The target is the glycine cleavage system H protein from the Terrabacteria group.

Target sequence: MTGVAAPPRQGPRRPLARNREGGRELAEEHYPEDLKYHPEHDWARVEDGTATFGITWYAQDSLGEVVFFDAPEVGAQVRKDEPYAEVESVKAVSDVFAPLSGEVIAVNEELADKPELINEDPYGRGWLVRVRLSDPSEIDELLDAAAYRDLLQSSE

Starting binder sequence: ENLVERQKRELREVIREAPEEDREKAEKYLEIFKLVVRKNPGYDEEEIEEAYERYLRRMKKAFLGQ

Here is the predicted structure of the unmutated complex.
Amino acid sequence: MTGVAAPPRQGPRRPLARNREGGRELAEEHYPEDLKYHPEHDWARVEDGTATFGITWYAQDSLGEVVFFDAPEVGAQVRKDEPYAEVESVKAVSDVFAPLSGEVIAVNEELADKPELINEDPYGRGWLVRVRLSDPSEIDELLDAAAYRDLLQSSE
Amino acid sequence: ENLVERQKRELREVIREAPEEDREKAEKYLEIFKLVVRKNPGYDEEEIEEAYERYLRRMKKAFLGQ
């Protein structure tokens, strides 16, 4: 962000700490390309009329050390853009928003004993719930990884 | 008895009421409450009470069917 386009040998030295922090937050490995993303920092992995939900790397990094997942019941109805659960860290309690509508068909029982999996493996073992989708057209409203990374960059 | 000591005692009462097979799991909720309070030394009494109420509610639901 220089106002000058002169041919700098290093262009105004990259912002040291900020640039590294921003690059780390936007790294492709932090935001898998095969997922859909919600602006409230939730992800969905869609498979055959169902979806698995979790929170993004950005969300778990922002929360810090997770100590409790307050899960919905199997059979609960969830609606896109509405909270369906809570995640508590040592420093905050946060709502978890549904990226897609449907019925909860599974809850990650490992999180009762190991809620830190949300920090350690947010896209794998740190998954939260699985949902049978009631409105698959909602998938088109979600962000792909590139759009989600753009959202994070614009919000700084 | 200060506020937090009373709250811990009350959570221990819920643990004792839980089914025997669940008491180890119930102890984890008490340990989380203690951790949250310890990690937030700036909490006032209302904030501590809100944390206590969360863990009391969660324990009663999980272990006492309430």

Every structure described here, and every gain or loss in binding, is a computational estimate rather than a measurement.

Does phenylalanine in place of the binder's Tyr29 strengthen or weaken the complex? It is predicted to weaken it relative to the starting design, which is the parent until a variant does better. Both rings rest against the target's Phe68 from helix 2, and the mutation removes only a hydroxyl group. The contacts do not explain the loss.

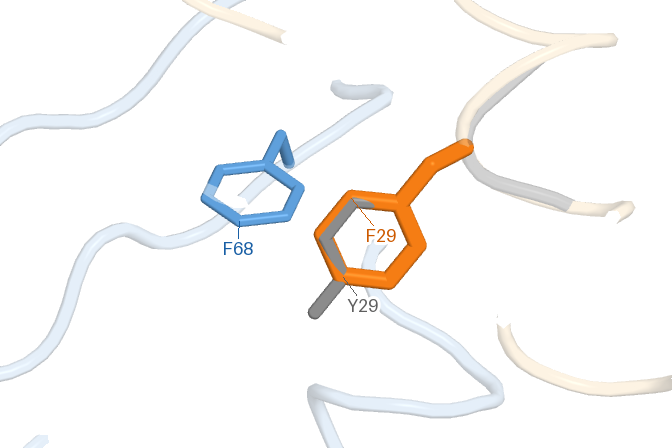
Phenylalanine (new, orange) in place of Tyr29 (old, gray) beside the target's Phe68 (blue), with the old binder laid onto the new pose. Only one of the repeated predictions is pictured each time, with dashes for its possible hydrogen bonds; the text counts only contacts that most of the models share.

Does the variant with histidine in place of Tyr55, in helix 3, outperform the parent? No, it is predicted to bind far worse. Tyrosine packs against the target's Phe68 and Glu88 and also hydrogen-bonds to Glu88. Histidine keeps the hydrogen bond but loses both packing contacts, although the binder's Arg54 now leans on Glu88. The smaller, more polar ring probably covers too little of this surface.

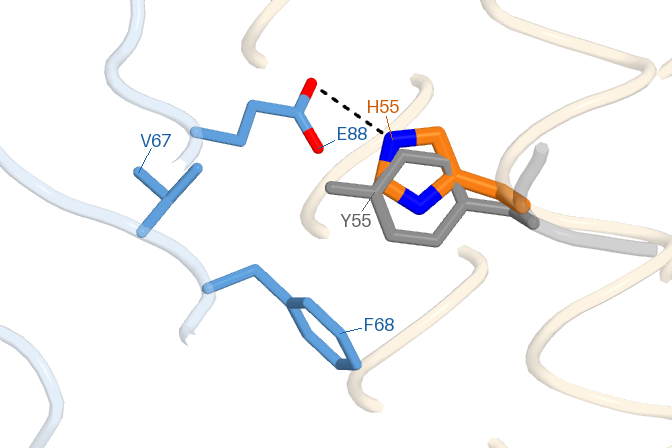
Histidine in place of Tyr55, with the target's Val67, Phe68 and Glu88.

With asparagine in place of Val36 and methionine in place of Tyr55, does the binder hold on more tightly? Seemingly not; its predicted grip loosens sharply, and no reliable pose emerges. Val36, in helix 2, only grazes the target's Val67 and Glu88. Methionine has neither the ring nor the hydroxyl that Tyr55 uses at the interface, which may be the greater loss, but the two effects cannot be separated.

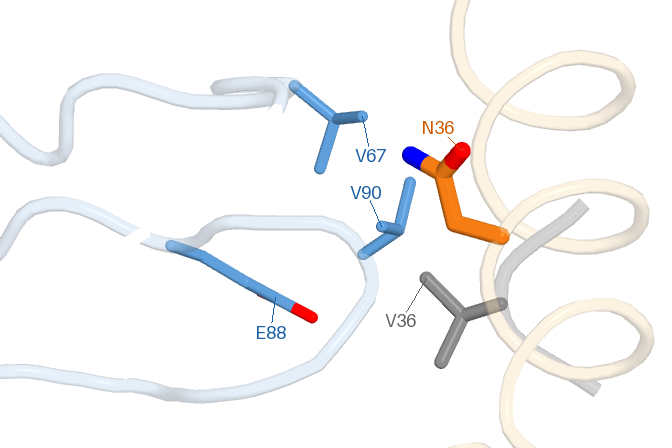
Asparagine in place of Val36, laid onto the parent's pose near the target's Val67, Glu88 and Val90.

Is it true, as a colleague thinks, that proline in place of Ile32 makes a poorer binder? Yes, a much poorer one by prediction, with no dependable bound structure. In the parent, Ile32 sits within helix 2 and packs against the target's Val67. Proline lacks a backbone amide hydrogen and tends to kink helices, so it may disturb both this hydrophobic contact and the helix that presents it.

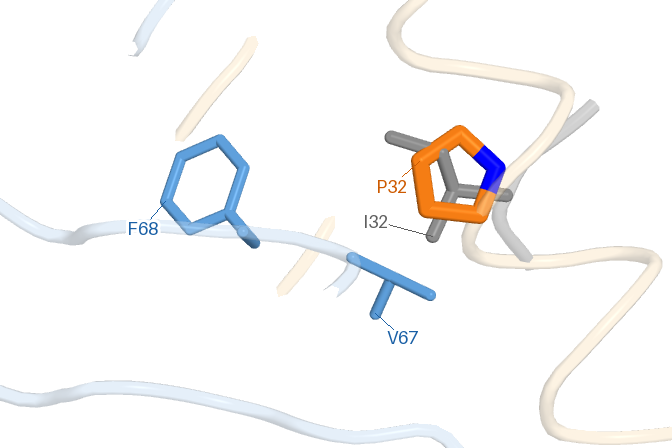
Proline in place of Ile32, with the target's Val67 and Phe68.

Do histidine in place of Tyr29 and tyrosine in place of Arg54 weaken or strengthen the association? They are predicted to weaken it greatly, leaving the binder's position uncertain. In the parent, Tyr29 lies against the target's Phe68, while Arg54, in helix 3, forms a salt bridge with Glu88 and packs against Val93. The pair makes one ring more polar and removes a positive charge facing an acidic residue; either could be costly.

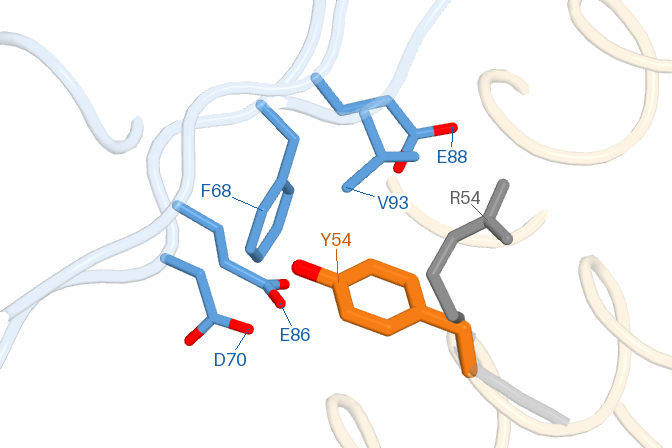
Tyrosine in place of Arg54, laid onto the parent's pose near the target's Phe68, Asp70, Glu86, Glu88 and Val93.

What do threonine in place of Leu35 and arginine in place of Tyr55 do to the complex? They weaken it greatly in the prediction, and the binder shifts on the target. Leu35 reaches from helix 2 to the target's Val90, whereas the shorter threonine makes no lasting contact. Arg55 forms a salt bridge with Glu88 but loses tyrosine's packing against Phe68 and Glu88. A new charge pair apparently cannot repay the packing lost at the two positions.

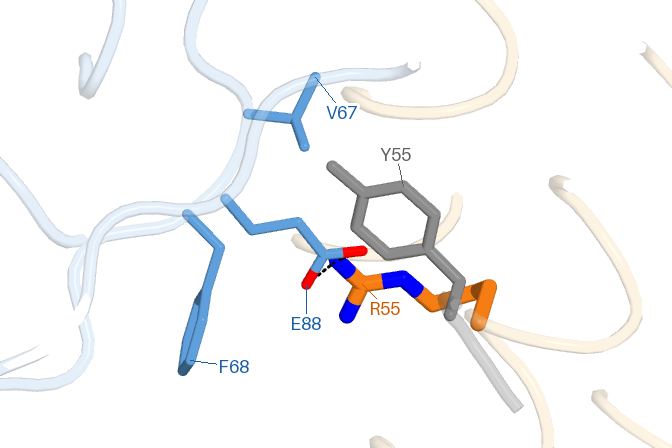
Arginine in place of Tyr55 near the target's Val67, Phe68 and Glu88, with the old binder laid onto the new pose.

Does the variant with tyrosine in place of Arg58 bind better than the parent? No, it falls far short in the prediction and finds no trustworthy pose. From helix 3, Arg58 packs against the target's Phe68 and forms salt bridges with Asp70, Glu86 and Glu88. A neutral ring might pack, but it cannot offset that cluster of negative charge, which is the likely reason for the loss.

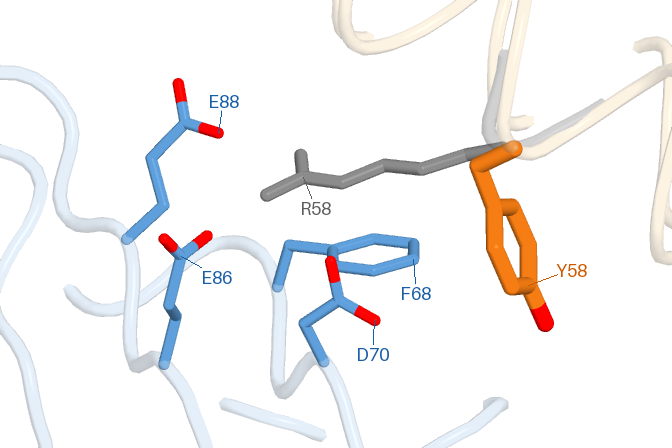
Tyrosine in place of Arg58, laid onto the parent's pose near the target's Phe68, Asp70, Glu86 and Glu88.

Do alanine in place of Leu35 and lysine in place of Arg54 give a tighter hold? Seemingly not; the modelled hold is much looser, and the binder cannot be placed with confidence. Alanine is probably too short to reach the target's Val90 as leucine does. Lysine keeps the charge that pairs with Glu88 but lacks arginine's broad, flat tip. Because both change together, this round does not show whether lysine alone would be tolerated.

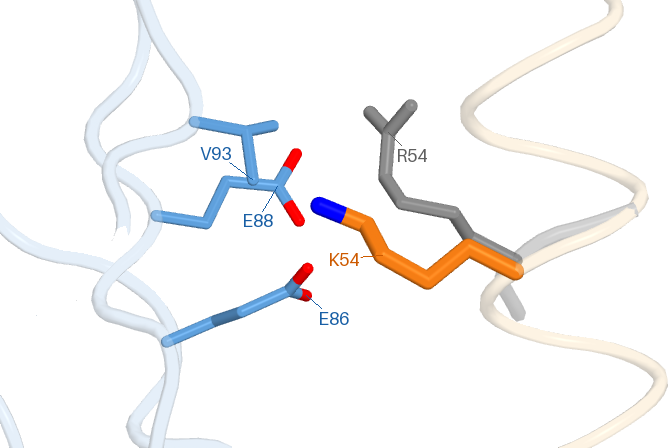
Lysine in place of Arg54, laid onto the parent's pose near the target's Glu86, Glu88 and Val93.

Would a colleague be right to expect poorer binding with alanine in place of Asn40? Yes, predicted binding is far poorer. Asn40 lies in the loop after helix 2 and hydrogen-bonds to the backbone of the target's Val90. Alanine has no polar side chain and makes no stable contact, and the binder's neighboring Lys39 also loses its packing against Val90. The asparagine may help hold the two loops together.

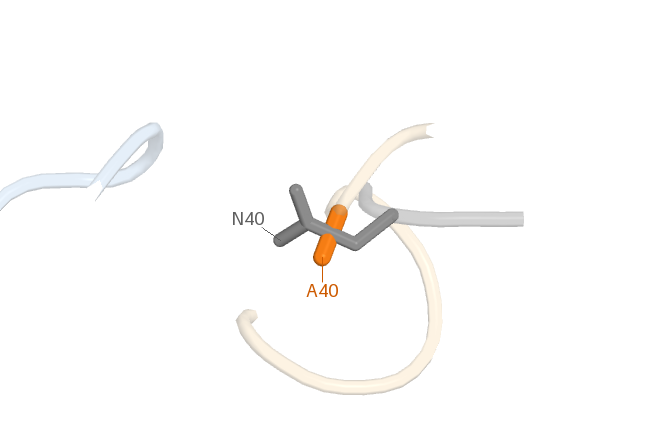
Alanine in place of Asn40, with the old binder laid onto the new pose and no target residue close enough to be drawn.

Is the association weaker or stronger with isoleucine in place of Tyr29 and arginine in place of Gln66? It is predicted to be weaker. Isoleucine only brushes the target's Phe68, where tyrosine packs against it, and the binder's terminal position 66 has no consistent target contact in either form. The binder's Lys61 gains a salt bridge with Asp70 and a hydrogen bond to the backbone of Ala71, but these apparently do not offset the cost of the pair.

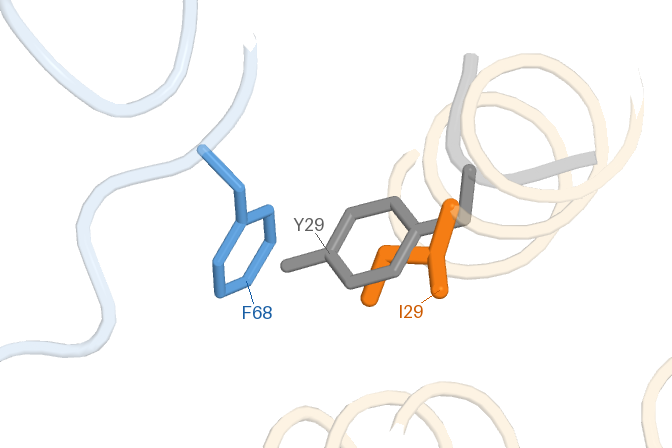
Isoleucine in place of Tyr29, beside the target's Phe68.

Does tryptophan in place of Arg58 strengthen or weaken the complex? It weakens the modelled complex greatly, and no convincing pose is found. Tryptophan offers a large surface and a hydrogen-bond donor, but no charge to pair with the target's Asp70, Glu86 and Glu88. As with tyrosine, aromatic bulk seems a poor exchange for arginine's salt bridges.

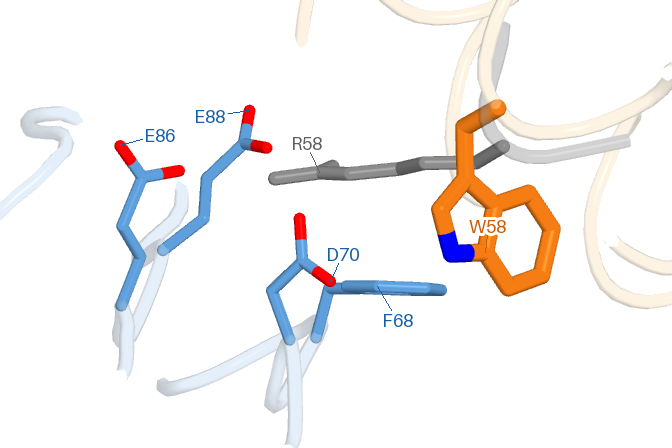
Tryptophan in place of Arg58, laid onto the parent's pose near the target's Phe68, Asp70, Glu86 and Glu88.

Does the variant with glutamine in place of Asn40 outperform the parent? No, it underperforms by a wide predicted margin, with no reliable binding arrangement. Glutamine carries the same amide on a side chain one carbon longer. Taken with the alanine result, this suggests that the hydrogen bond to the target's Val90 backbone needs both the polar group and the right reach, or that the binder's loop depends on asparagine for its shape.

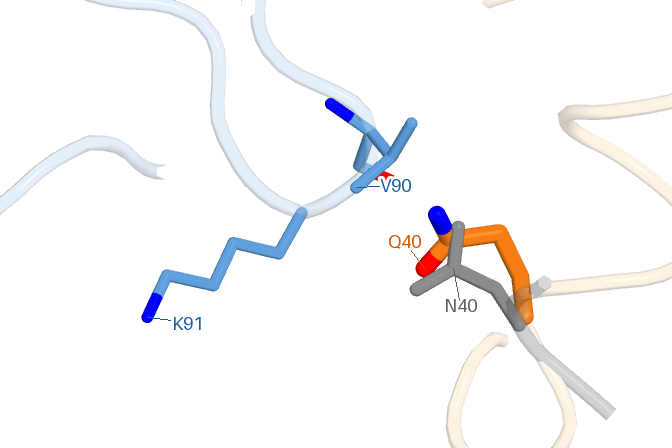
Glutamine in place of Asn40, laid onto the parent's pose near the target's Val90 and Lys91.

With threonine in place of Lys28 and tryptophan in place of Tyr29, does the binder grip more tightly? Seemingly not; its predicted grip loosens. Lys28, in helix 2, forms a salt bridge with the target's Asp113, which the short, neutral threonine does not reach. Trp29 still packs against Phe68, while the binder's Lys39 loses its contact with Val90. The missing salt bridge is a plausible cause, though the larger ring may contribute.

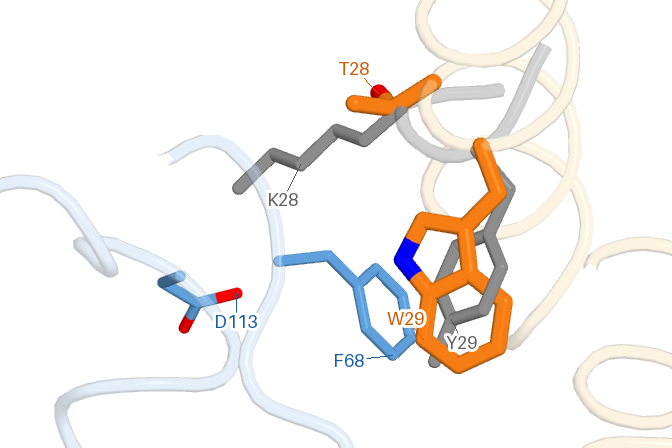
Tryptophan in place of Tyr29 and threonine in place of Lys28, with the target's Phe68 and Asp113.

Is it true that histidine in place of Lys28, together with phenylalanine in place of Arg58, gives poorer binding than the parent? Yes, far poorer in the prediction, and the pose is unresolved. Histidine is mostly uncharged at neutral pH, so the pair removes positive charge opposite both the target's Asp113 and its cluster of Asp70, Glu86 and Glu88. This fits the other aromatic replacements of Arg58, but leaves histidine's own effect unknown.

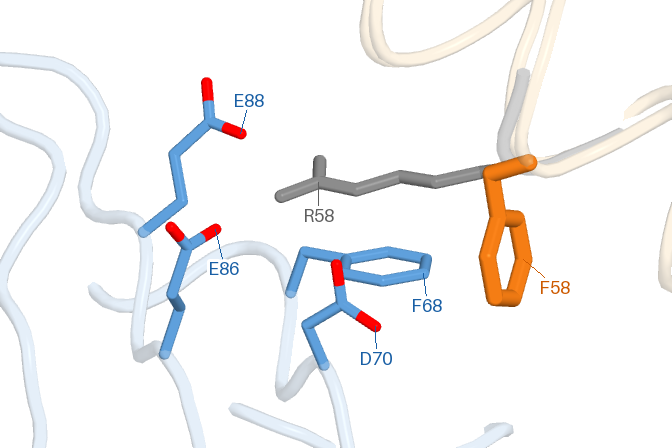
Phenylalanine in place of Arg58, laid onto the parent's pose near the target's Phe68, Asp70, Glu86 and Glu88.

Do asparagine in place of Glu49 and valine in place of Ala51 weaken or strengthen the association? They are predicted to strengthen it, and this variant becomes the parent. Both positions lie in helix 3, and neither touches the target consistently before or after, so direct contacts do not explain the gain. Removing a negative charge may suit an acidic partner, or valine may improve the binder's internal packing, but neither mutation is tested alone.

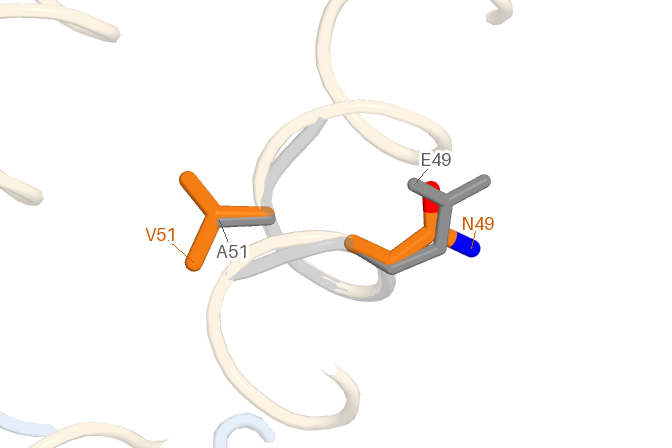
Asparagine in place of Glu49 and valine in place of Ala51, with the old binder laid onto the new pose and no target residue close enough to be drawn.

In this new parent, does histidine in place of Tyr55 strengthen or weaken the complex? It again weakens it greatly in the prediction. Histidine preserves the hydrogen bond to the target's Glu88 and gives up the packing against Phe68 and Glu88. Seeing the same result in both parents supports the idea that tyrosine's packing matters.

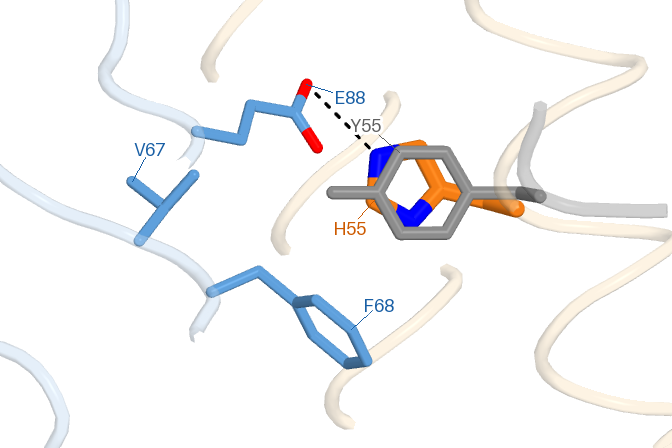
Histidine in place of Tyr55 in the updated parent, with the target's Val67, Phe68 and Glu88.

Does the variant with tryptophan in place of both Tyr29 and Ile32 outperform the parent? No, its computed binding is far worse. Trp29 keeps the contact with the target's Phe68 and adds a hydrogen bond to the backbone of Ala112. Trp32 packs against Phe68 and Pro115 as well as Val67, and the binder's Lys28 gains a hydrogen bond to the backbone of Asp113.

On helix 3, however, Tyr55 loses its packing against the target's Phe68, and Arg58 loses both its salt bridge with Glu86 and the packing against Asp70 that it has in this parent. The bulky rings seem to add contacts on one helix at the expense of more valuable ones on the other.

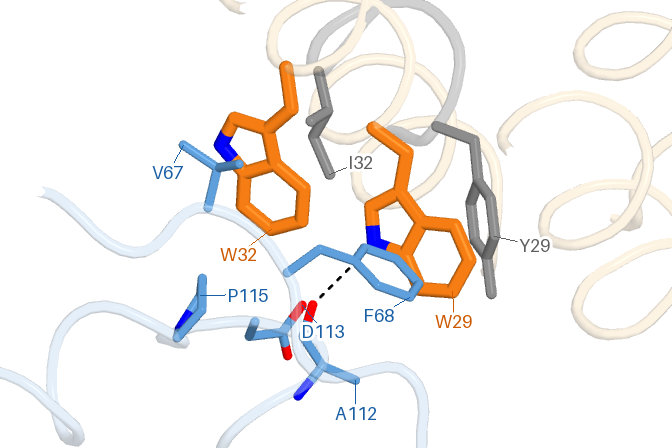
Tryptophan in place of both Ile32 and Tyr29, with the target's Val67, Phe68, Ala112, Asp113 and Pro115.

Does isoleucine in place of Val36 give a tighter hold on the target? Seemingly yes; predicted binding improves, and this variant becomes the parent. Valine only skims the target's Val67, Glu88 and Val90, whereas isoleucine packs against Glu88. Its extra carbon probably fills a small gap while keeping valine's branched, nonpolar character. Even a charged residue such as glutamate has a hydrocarbon stem that a side chain can rest on.

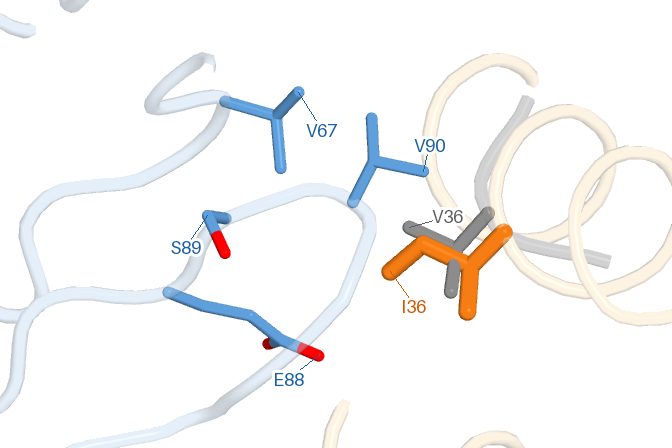
Isoleucine in place of Val36, with the target's Val67, Glu88, Ser89 and Val90.

Is it true, as a colleague thinks, that glutamine in place of Tyr55 binds more poorly than this parent? Yes, it is predicted to be far weaker. Glutamine hydrogen-bonds to the target's Glu88 but loses the packing against Phe68 and Glu88. The binder's Arg54 gains packing against Glu88, while Arg58 loses its packing against Asp70. As with histidine, keeping the hydrogen bond without tyrosine's broad ring appears insufficient.

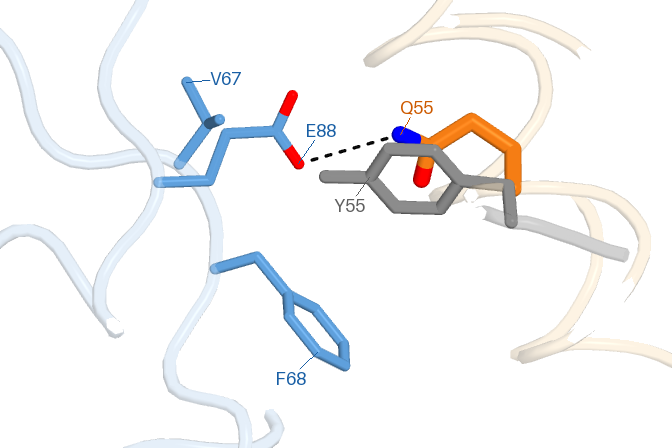
Glutamine in place of Tyr55, with the target's Val67, Phe68 and Glu88.

Which design comes out best overall? It is the one carrying asparagine in place of Glu49, valine in place of Ala51 and isoleucine in place of Val36. It is predicted to bind far better than the starting design, with a confidently modelled interface. The original contacts persist except for that of Lys39 with the target's Val90. Ile36 now packs against Glu88, Arg57 forms a salt bridge with Asp70, and Arg58 also packs against Asp70.

Final binder sequence: ENLVERQKRELREVIREAPEEDREKAEKYLEIFKLIVRKNPGYDEEEINEVYERYLRRMKKAFLGQ

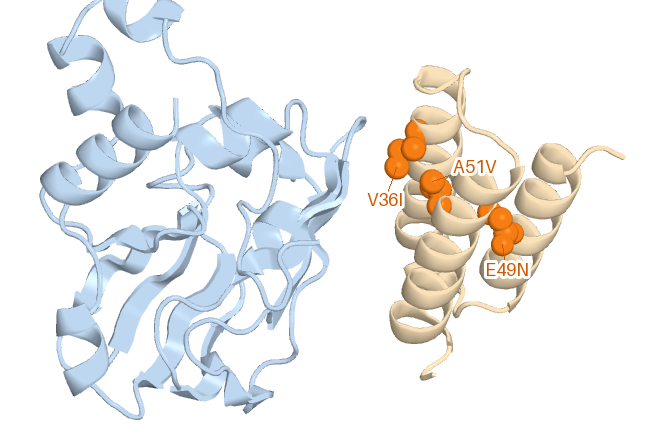
The whole final complex, with the target in pale blue, the binder in pale orange and the side chains that differ from the start as orange spheres.

What does this target want from a binder? The predictions favor positive charge facing its acidic strand residues, above all arginine at binder position 58 against Asp70, Glu86 and Glu88. They favor tyrosine at 55, which combines packing against the target's Phe68 with a hydrogen bond to Glu88, and asparagine at 40 for the backbone of Val90. Arginine at 54 and lysine at 28 pair with the target's Glu88 and Asp113, though they are only ever replaced alongside other mutations.

Along helix 2, the predictions favor tyrosine at 29 against the target's Phe68, and medium-sized hydrophobic side chains beyond it: isoleucine at 32 for Val67, leucine at 35 for Val90 and isoleucine at 36 for Glu88. In helix 3, Asn49 and Val51 are favored as a pair despite making no lasting target contact.

The predictions argue against aromatic rings at 58, replacements at 55 that keep only a polar contact, a shorter or longer side chain at 40, proline at 32, and paired tryptophans at 29 and 32. They favor keeping the established contacts and making small additions where the fit is loose.